Q: The target is ComE operon protein 1 from Acidithiobacillus: MRRGKTARQGLWLGLVSLCMMAAGAWAQAAGTGCPVAVDINHADAARLRCLPGIGEKRSAAIIAFREAHGPFPGPASLAAVLGPKMAQTLRARVVVTPVSR

The starting nanobody is: QVQLQESGGGLVAAGGSLRLSCAASGNIDDDYIVGWYRQAPGKERELVASIFPRNATLYADSVKGRFTISRDNAKNTVYLAMASLKPEDTAVYYCAAVNILRLRGNARRASGYAYWGQGTQVTVSS

Backbone model:
Amino acid sequence: MRRGKTARQGLWLGLVSLCMMAAGAWAQAAGTGCPVAVDINHADAARLRCLPGIGEKRSAAIIAFREAHGPFPGPASLAAVLGPKMAQTLRARVVVTPVSR
Amino acid sequence: QVQLQESGGGLVAAGGSLRLSCAASGNIDDDYIVGWYRQAPGKERELVASIFPRNATLYADSVKGRFTISRDNAKNTVYLAMASLKPEDTAVYYCAAVNILRLRGNARRASGYAYWGQGTQVTVSS
């Protein structure tokens, strides 16, 4: 016995696909540019590279450190990864949101 | 490309101290995470300590307050100072390194490291 086709299912898939594709395209297009402040506990590498002076190596170091050591307790703790001068320079561009245990 | 050589292992009484050295070929000060791992008989390799670019450090809970990892960039060498040694610290100690851009997974896991030394035995007698 074969059951698995319906005209209703095709209509639903078409409408849902159209809405999801449009929503997906909108989200990507609307997600242009860098945020004014970057959350160093949650940002991916691309978002971290929005910070001045943060390229491929430094973004990887930030992620590797927070994954191994745990979330940053505050913006000043970036000094452990980036050094004190860069951590201070970035202070206005960085936020810290707690991560659940 | 990166070659690692451990030294400084040996036999020491409980409560004693040792300092391990990991000499590296090539420049690892700005590009690499360097870690110390240990493996006791019948156990998997486990993290002891690691040092990140810019000298951020990470320790296993079992060695915090007793062991210190450090780096001398002029000598291209990473050290593990071990104090208050216990018999359960007996293991082969390995130096390991990975380029920060090529780290796979978490730096606490041995599988994330690309280069390994041959190991140095530390034996702590009771």

How does it sit?

A: All structures and outcomes here are predicted, not measured, and numbering is sequential along each chain. The binder lies against a largely helical surface. Its CDR2 covers target A64, F65, A68, H69 and A80 to L82, while CDR3 runs from target E56 to A68. In CDR1, D31 forms a salt bridge with target K57.

Q: Binder F52 rests on target A64 and F65, L58 meets A68 and H69, and R108 hydrogen-bonds to A68's backbone. Do F52Y, L58S and R108Y improve on the template, our best design so far?

A: No, predicted binding declines sharply, with no reliable placement. Serine may remove useful nonpolar contact, but the substitutions' effects cannot be separated.

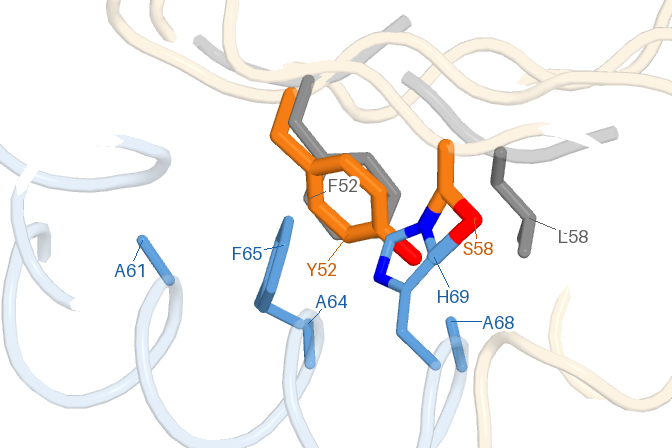
F52Y and L58S near target F65 and H69, with old side chains gray, new ones orange and target residues blue. The close-ups each come from a single predicted structure, whose polar contacts are dashed; the description keeps to bonds found in a majority of the models.

Q: Binder R54 touches target V81 and L82 near R58, and L101 lies against E56 and K57. Would R54H with L101S disrupt binding?

A: Yes, severely in the prediction, which finds no convincing pose. Serine is probably too small and polar to cover the carbon stretches of those charged target residues.

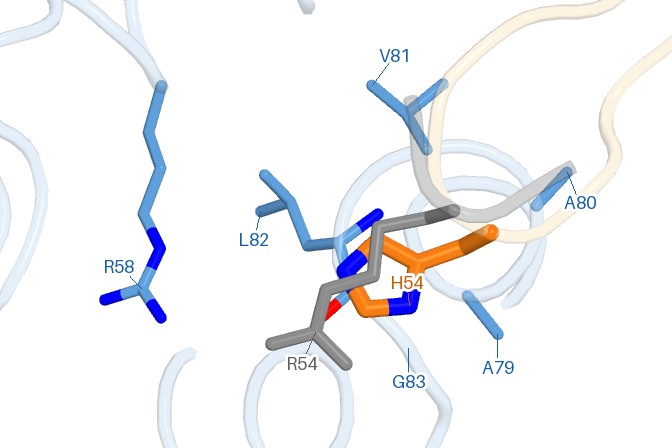
R54H beside target R58, V81 and L82.

Q: Binder I100 covers target A60 and A61. Does I100H, with R108K at the backbone contact, raise, lower or preserve binding?

A: It lowers predicted binding greatly and leaves the pose uncertain. Histidine may suit the alanines poorly, and lysine may not reproduce arginine's hydrogen bond.

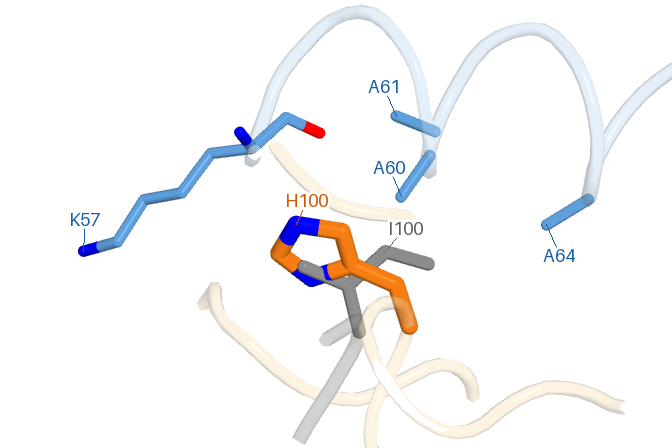
I100H beside target A60 and A61.

Q: Binder A56 touches target F65 and A80. Would you expect A56G to help, alongside F52S and L101D at the helix contacts?

A: No, they should strongly hinder engagement, and no dependable pose emerges. All three remove nonpolar surface, and aspartate could repel target E56.

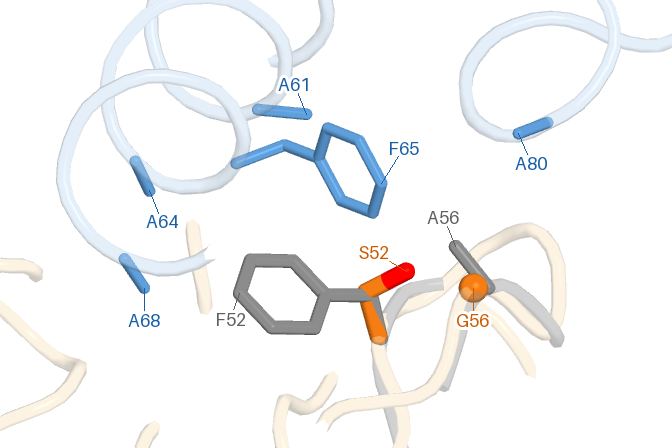
F52S and A56G overlaid on the earlier pose, near target A64, F65 and A80.

Q: Does binding improve with R54V, beside target V81 and L82, and L58I, beside A68 and H69?

A: Yes, predicted binding improves, and this becomes the template. Binder V54 keeps both contacts, while I58 keeps its own and adds target F65. The gain may reflect that extra packing, the removal of a positive charge near target R58, or both.

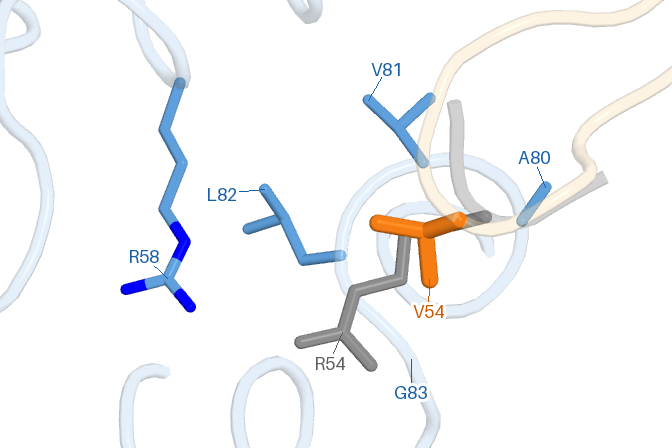
R54V beside target R58, V81 and L82.

Q: Binder I33 only grazes target A64. Would I33V disrupt binding, together with L101N at target E56 and K57?

A: Yes, modelled binding suffers badly, with no trustworthy placement. Since I33 makes so little contact, losing leucine's hydrophobic surface seems the likelier cause.

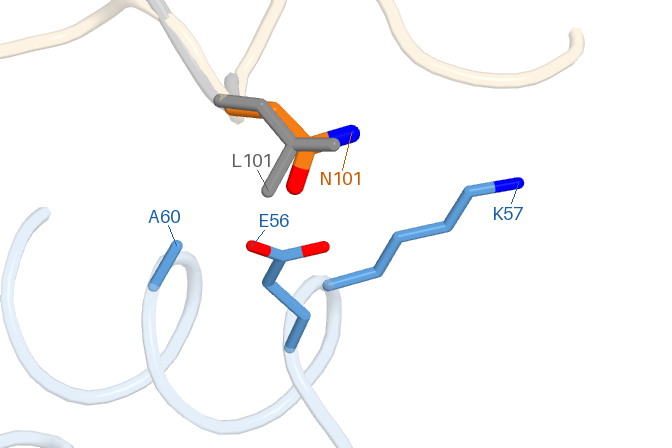
L101N overlaid on the earlier pose, near target E56 and K57.

Q: Binder P53 brushes target V81, while F52 and I58 share target F65. Which way do F52M, P53D and I58Y move binding?

A: Far down, in the prediction, and the pose is unresolved. Packing around F65 may be upset, and replacing proline could loosen CDR2.

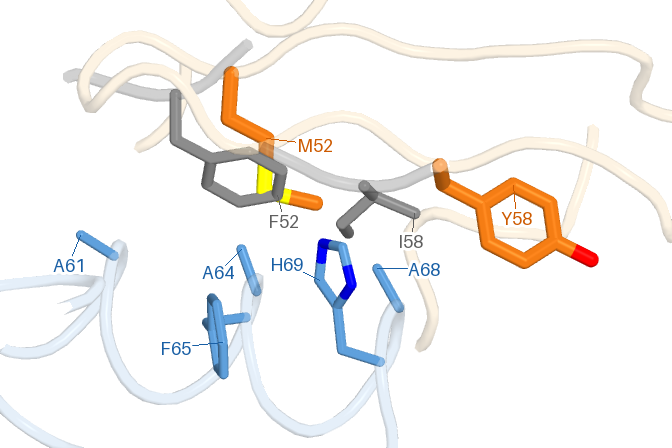
F52M and I58Y around target A64, F65 and H69.

Q: Binder N106 touches target A68 and hydrogen-bonds to E67's backbone. Would N106A help, with P53R near target V81 and L101M at E56 and K57?

A: No, this should hinder engagement considerably. No clear pose supports an explanation, though alanine cannot form a side-chain hydrogen bond.

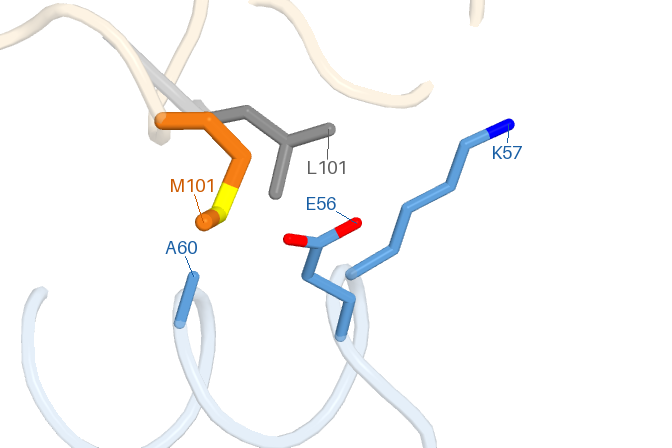
L101M overlaid on the earlier pose, near target E56 and K57.

Q: Binder I33 and F52 both meet target A64, and V54 sits on V81 and L82. Do I33F, F52V and V54K improve on the template?

A: No, computed binding falls steeply, without a credible pose. Valine may underfill the aromatic position, and lysine could restore repulsion with target R58.

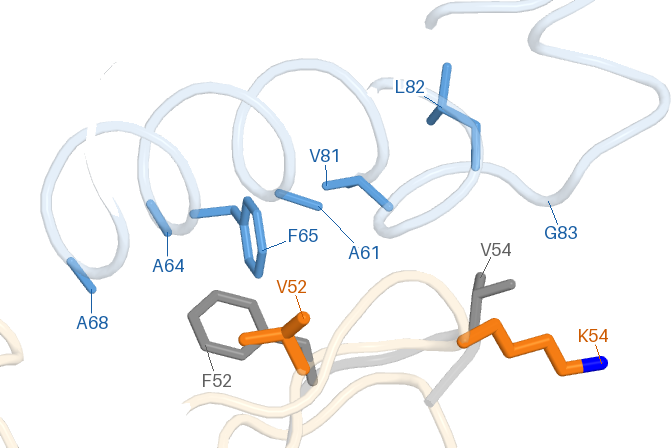
F52V and V54K overlaid on the earlier pose, near target F65, V81 and L82.

Q: Binder R108 now both rests on and hydrogen-bonds to target A68. Would R108A, with P53I near target V81, disrupt binding?

A: Yes, a large loss is predicted, and the binder cannot be placed reliably. Losing the arginine's contacts or the proline's rigidity could be responsible.

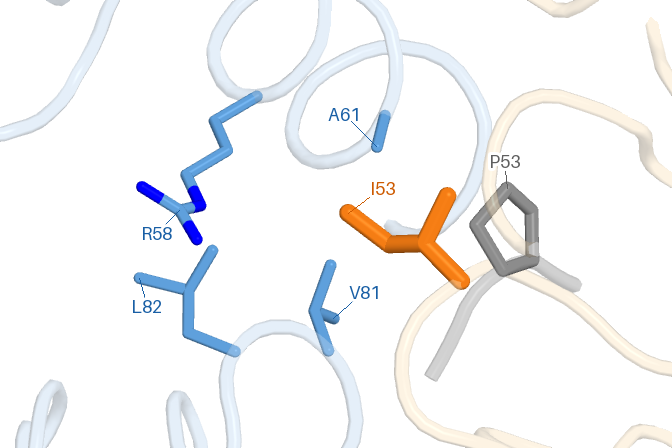
P53I near target A61 and V81.

Q: Binder D31 pairs with target K57, and binder T57 skims target F65 and H69. Do D31S and T57R raise, lower or preserve binding?

A: They roughly preserve predicted binding, so the template stays. Binder S31 hydrogen-bonds to target K57, perhaps compensating for the salt bridge, and binder R57 just brushes F65.

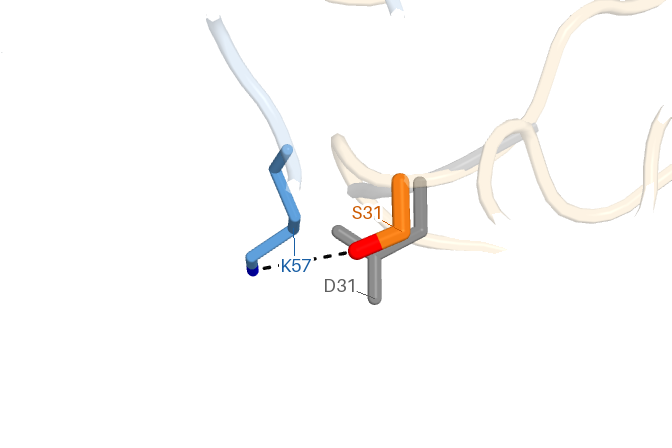
D31S beside target K57.

Q: Would V54F, T57R and A110P help? The valine touches target V81 and L82, the threonine skims F65 and H69, and the alanine has no consistent contact.

A: Yes, they should help, and all three enter the template. Binder F54 now lies against target K57, R58 and A61, where its ring plausibly covers the alanine and the long basic side chains without repulsion. Binder R57 grazes F65, P110 makes no lasting contact, and N106 loses its packing on target A68. The ring is a tempting explanation, but it is not tested alone.

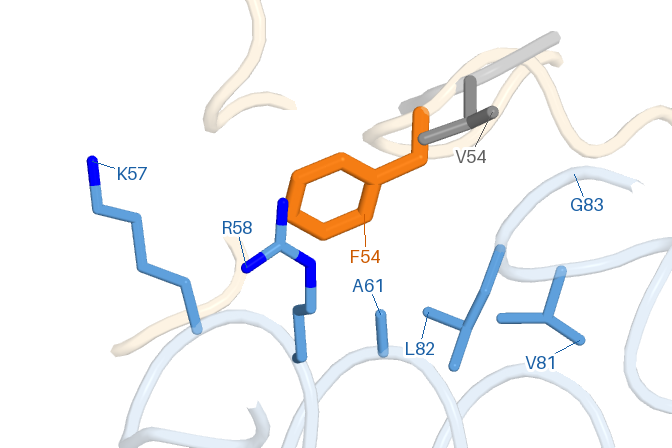
V54F among target K57, R58, A61, V81 and L82.

Q: Neither R109 nor G112 in the binder's CDR3 steadily touches the target. Does the design with R109Y and G112A bind better?

A: Yes, predicted binding improves, and both carry forward. Neither new residue steadily touches the target either, so contacts do not explain the gain.

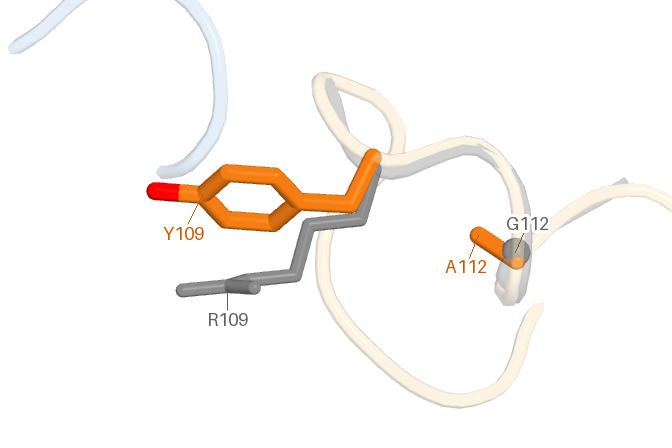
R109Y and G112A, with no target residue close enough to draw.

Q: Binder F54 lies on target K57, R58 and A61, and I100 on A60 and A61. Would F54L with I100T disrupt binding?

A: Yes, predicted binding is much weaker. Binder L54 returns to target V81 and L82, T100 still touches both alanines, and N106 stops packing against target E67. Losing the ring's contacts and putting a polar group on the alanines may both cost something.

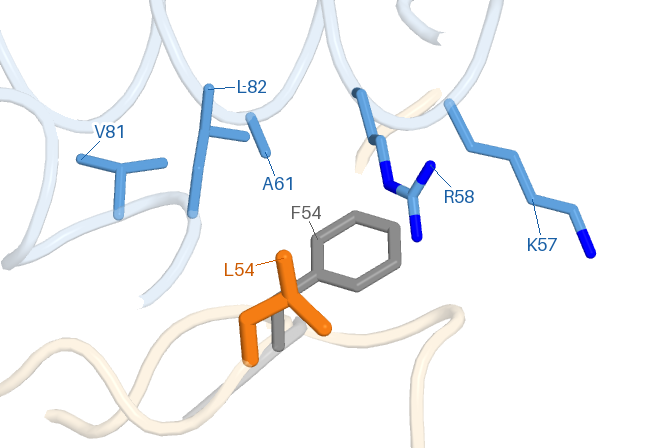
F54L among target K57, R58, A61, V81 and L82.

Q: Binder A56 now rests on target F65, and L101 still covers E56 and K57. What do A56Y and L101K do to binding?

A: They lower it greatly in the prediction, leaving no settled pose. Tyrosine may crowd F65, and lysine may repel target K57.

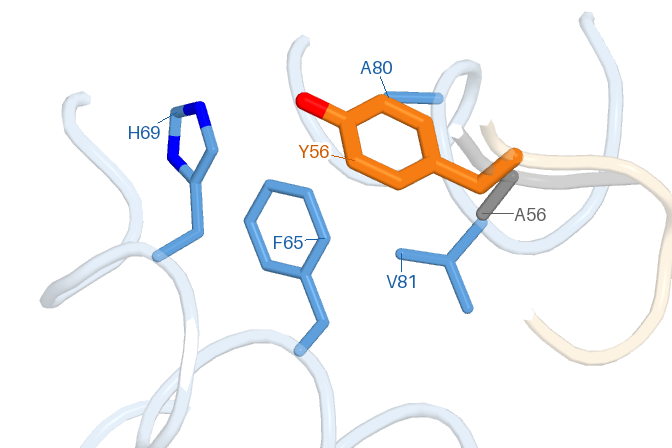
A56Y near target F65, H69 and V81.

Q: Would F52I, at target A64 and F65, help together with A56F, also at F65?

A: No, they should hinder engagement badly. Binder I52 adds target A61, and F56 reaches target A61, I62, F65, F72, V81 and L82. However, the pose shifts, separating binder F54 from A61 and binder L103 from A64. The bulky ring may gain its contacts by displacing the rest of the interface.

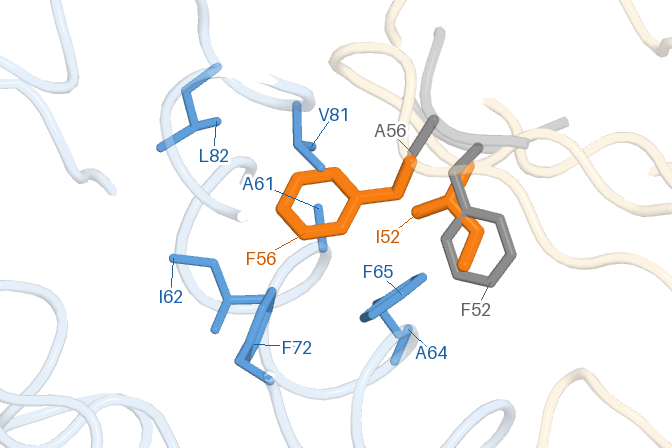
A56F and F52I among target A61, I62, F65 and F72.

Q: Which design is best overall?

A: The one carrying R54F, T57R, L58I, R109Y, A110P and G112A: QVQLQESGGGLVAAGGSLRLSCAASGNIDDDYIVGWYRQAPGKERELVASIFPFNARIYADSVKGRFTISRDNAKNTVYLAMASLKPEDTAVYYCAAVNILRLRGNARYPSAYAYWGQGTQVTVSS

It is predicted to bind far better than the start, with moderate confidence in its interface.

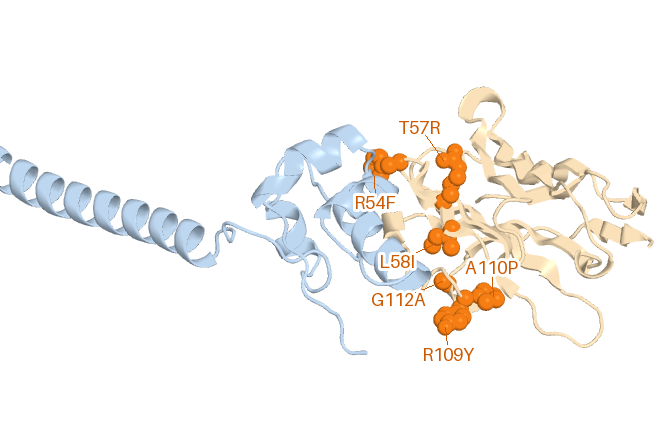
The final complex, with the target pale blue, the binder pale orange and side chains that differ from the start as orange spheres.

Q: What does this target want from a binder?

A: The predictions favor nonpolar coverage of its helical face: binder F52, a small A56 and I58 around target F65, an aromatic F54 against K57, R58 and A61, and I100, L101 and L103 along the stretch from E56 to A64. At the edges, binder N106 and R108 meet target E67 and A68, while position 31 seems to accept aspartate or serine as a partner for target K57.

They disfavor designs with positive charge at binder position 54, bulk at 56, polar residues at 100 or 101, or replacements for F52, P53 or R108. Because the substitutions always come in groups, each preference remains an inference.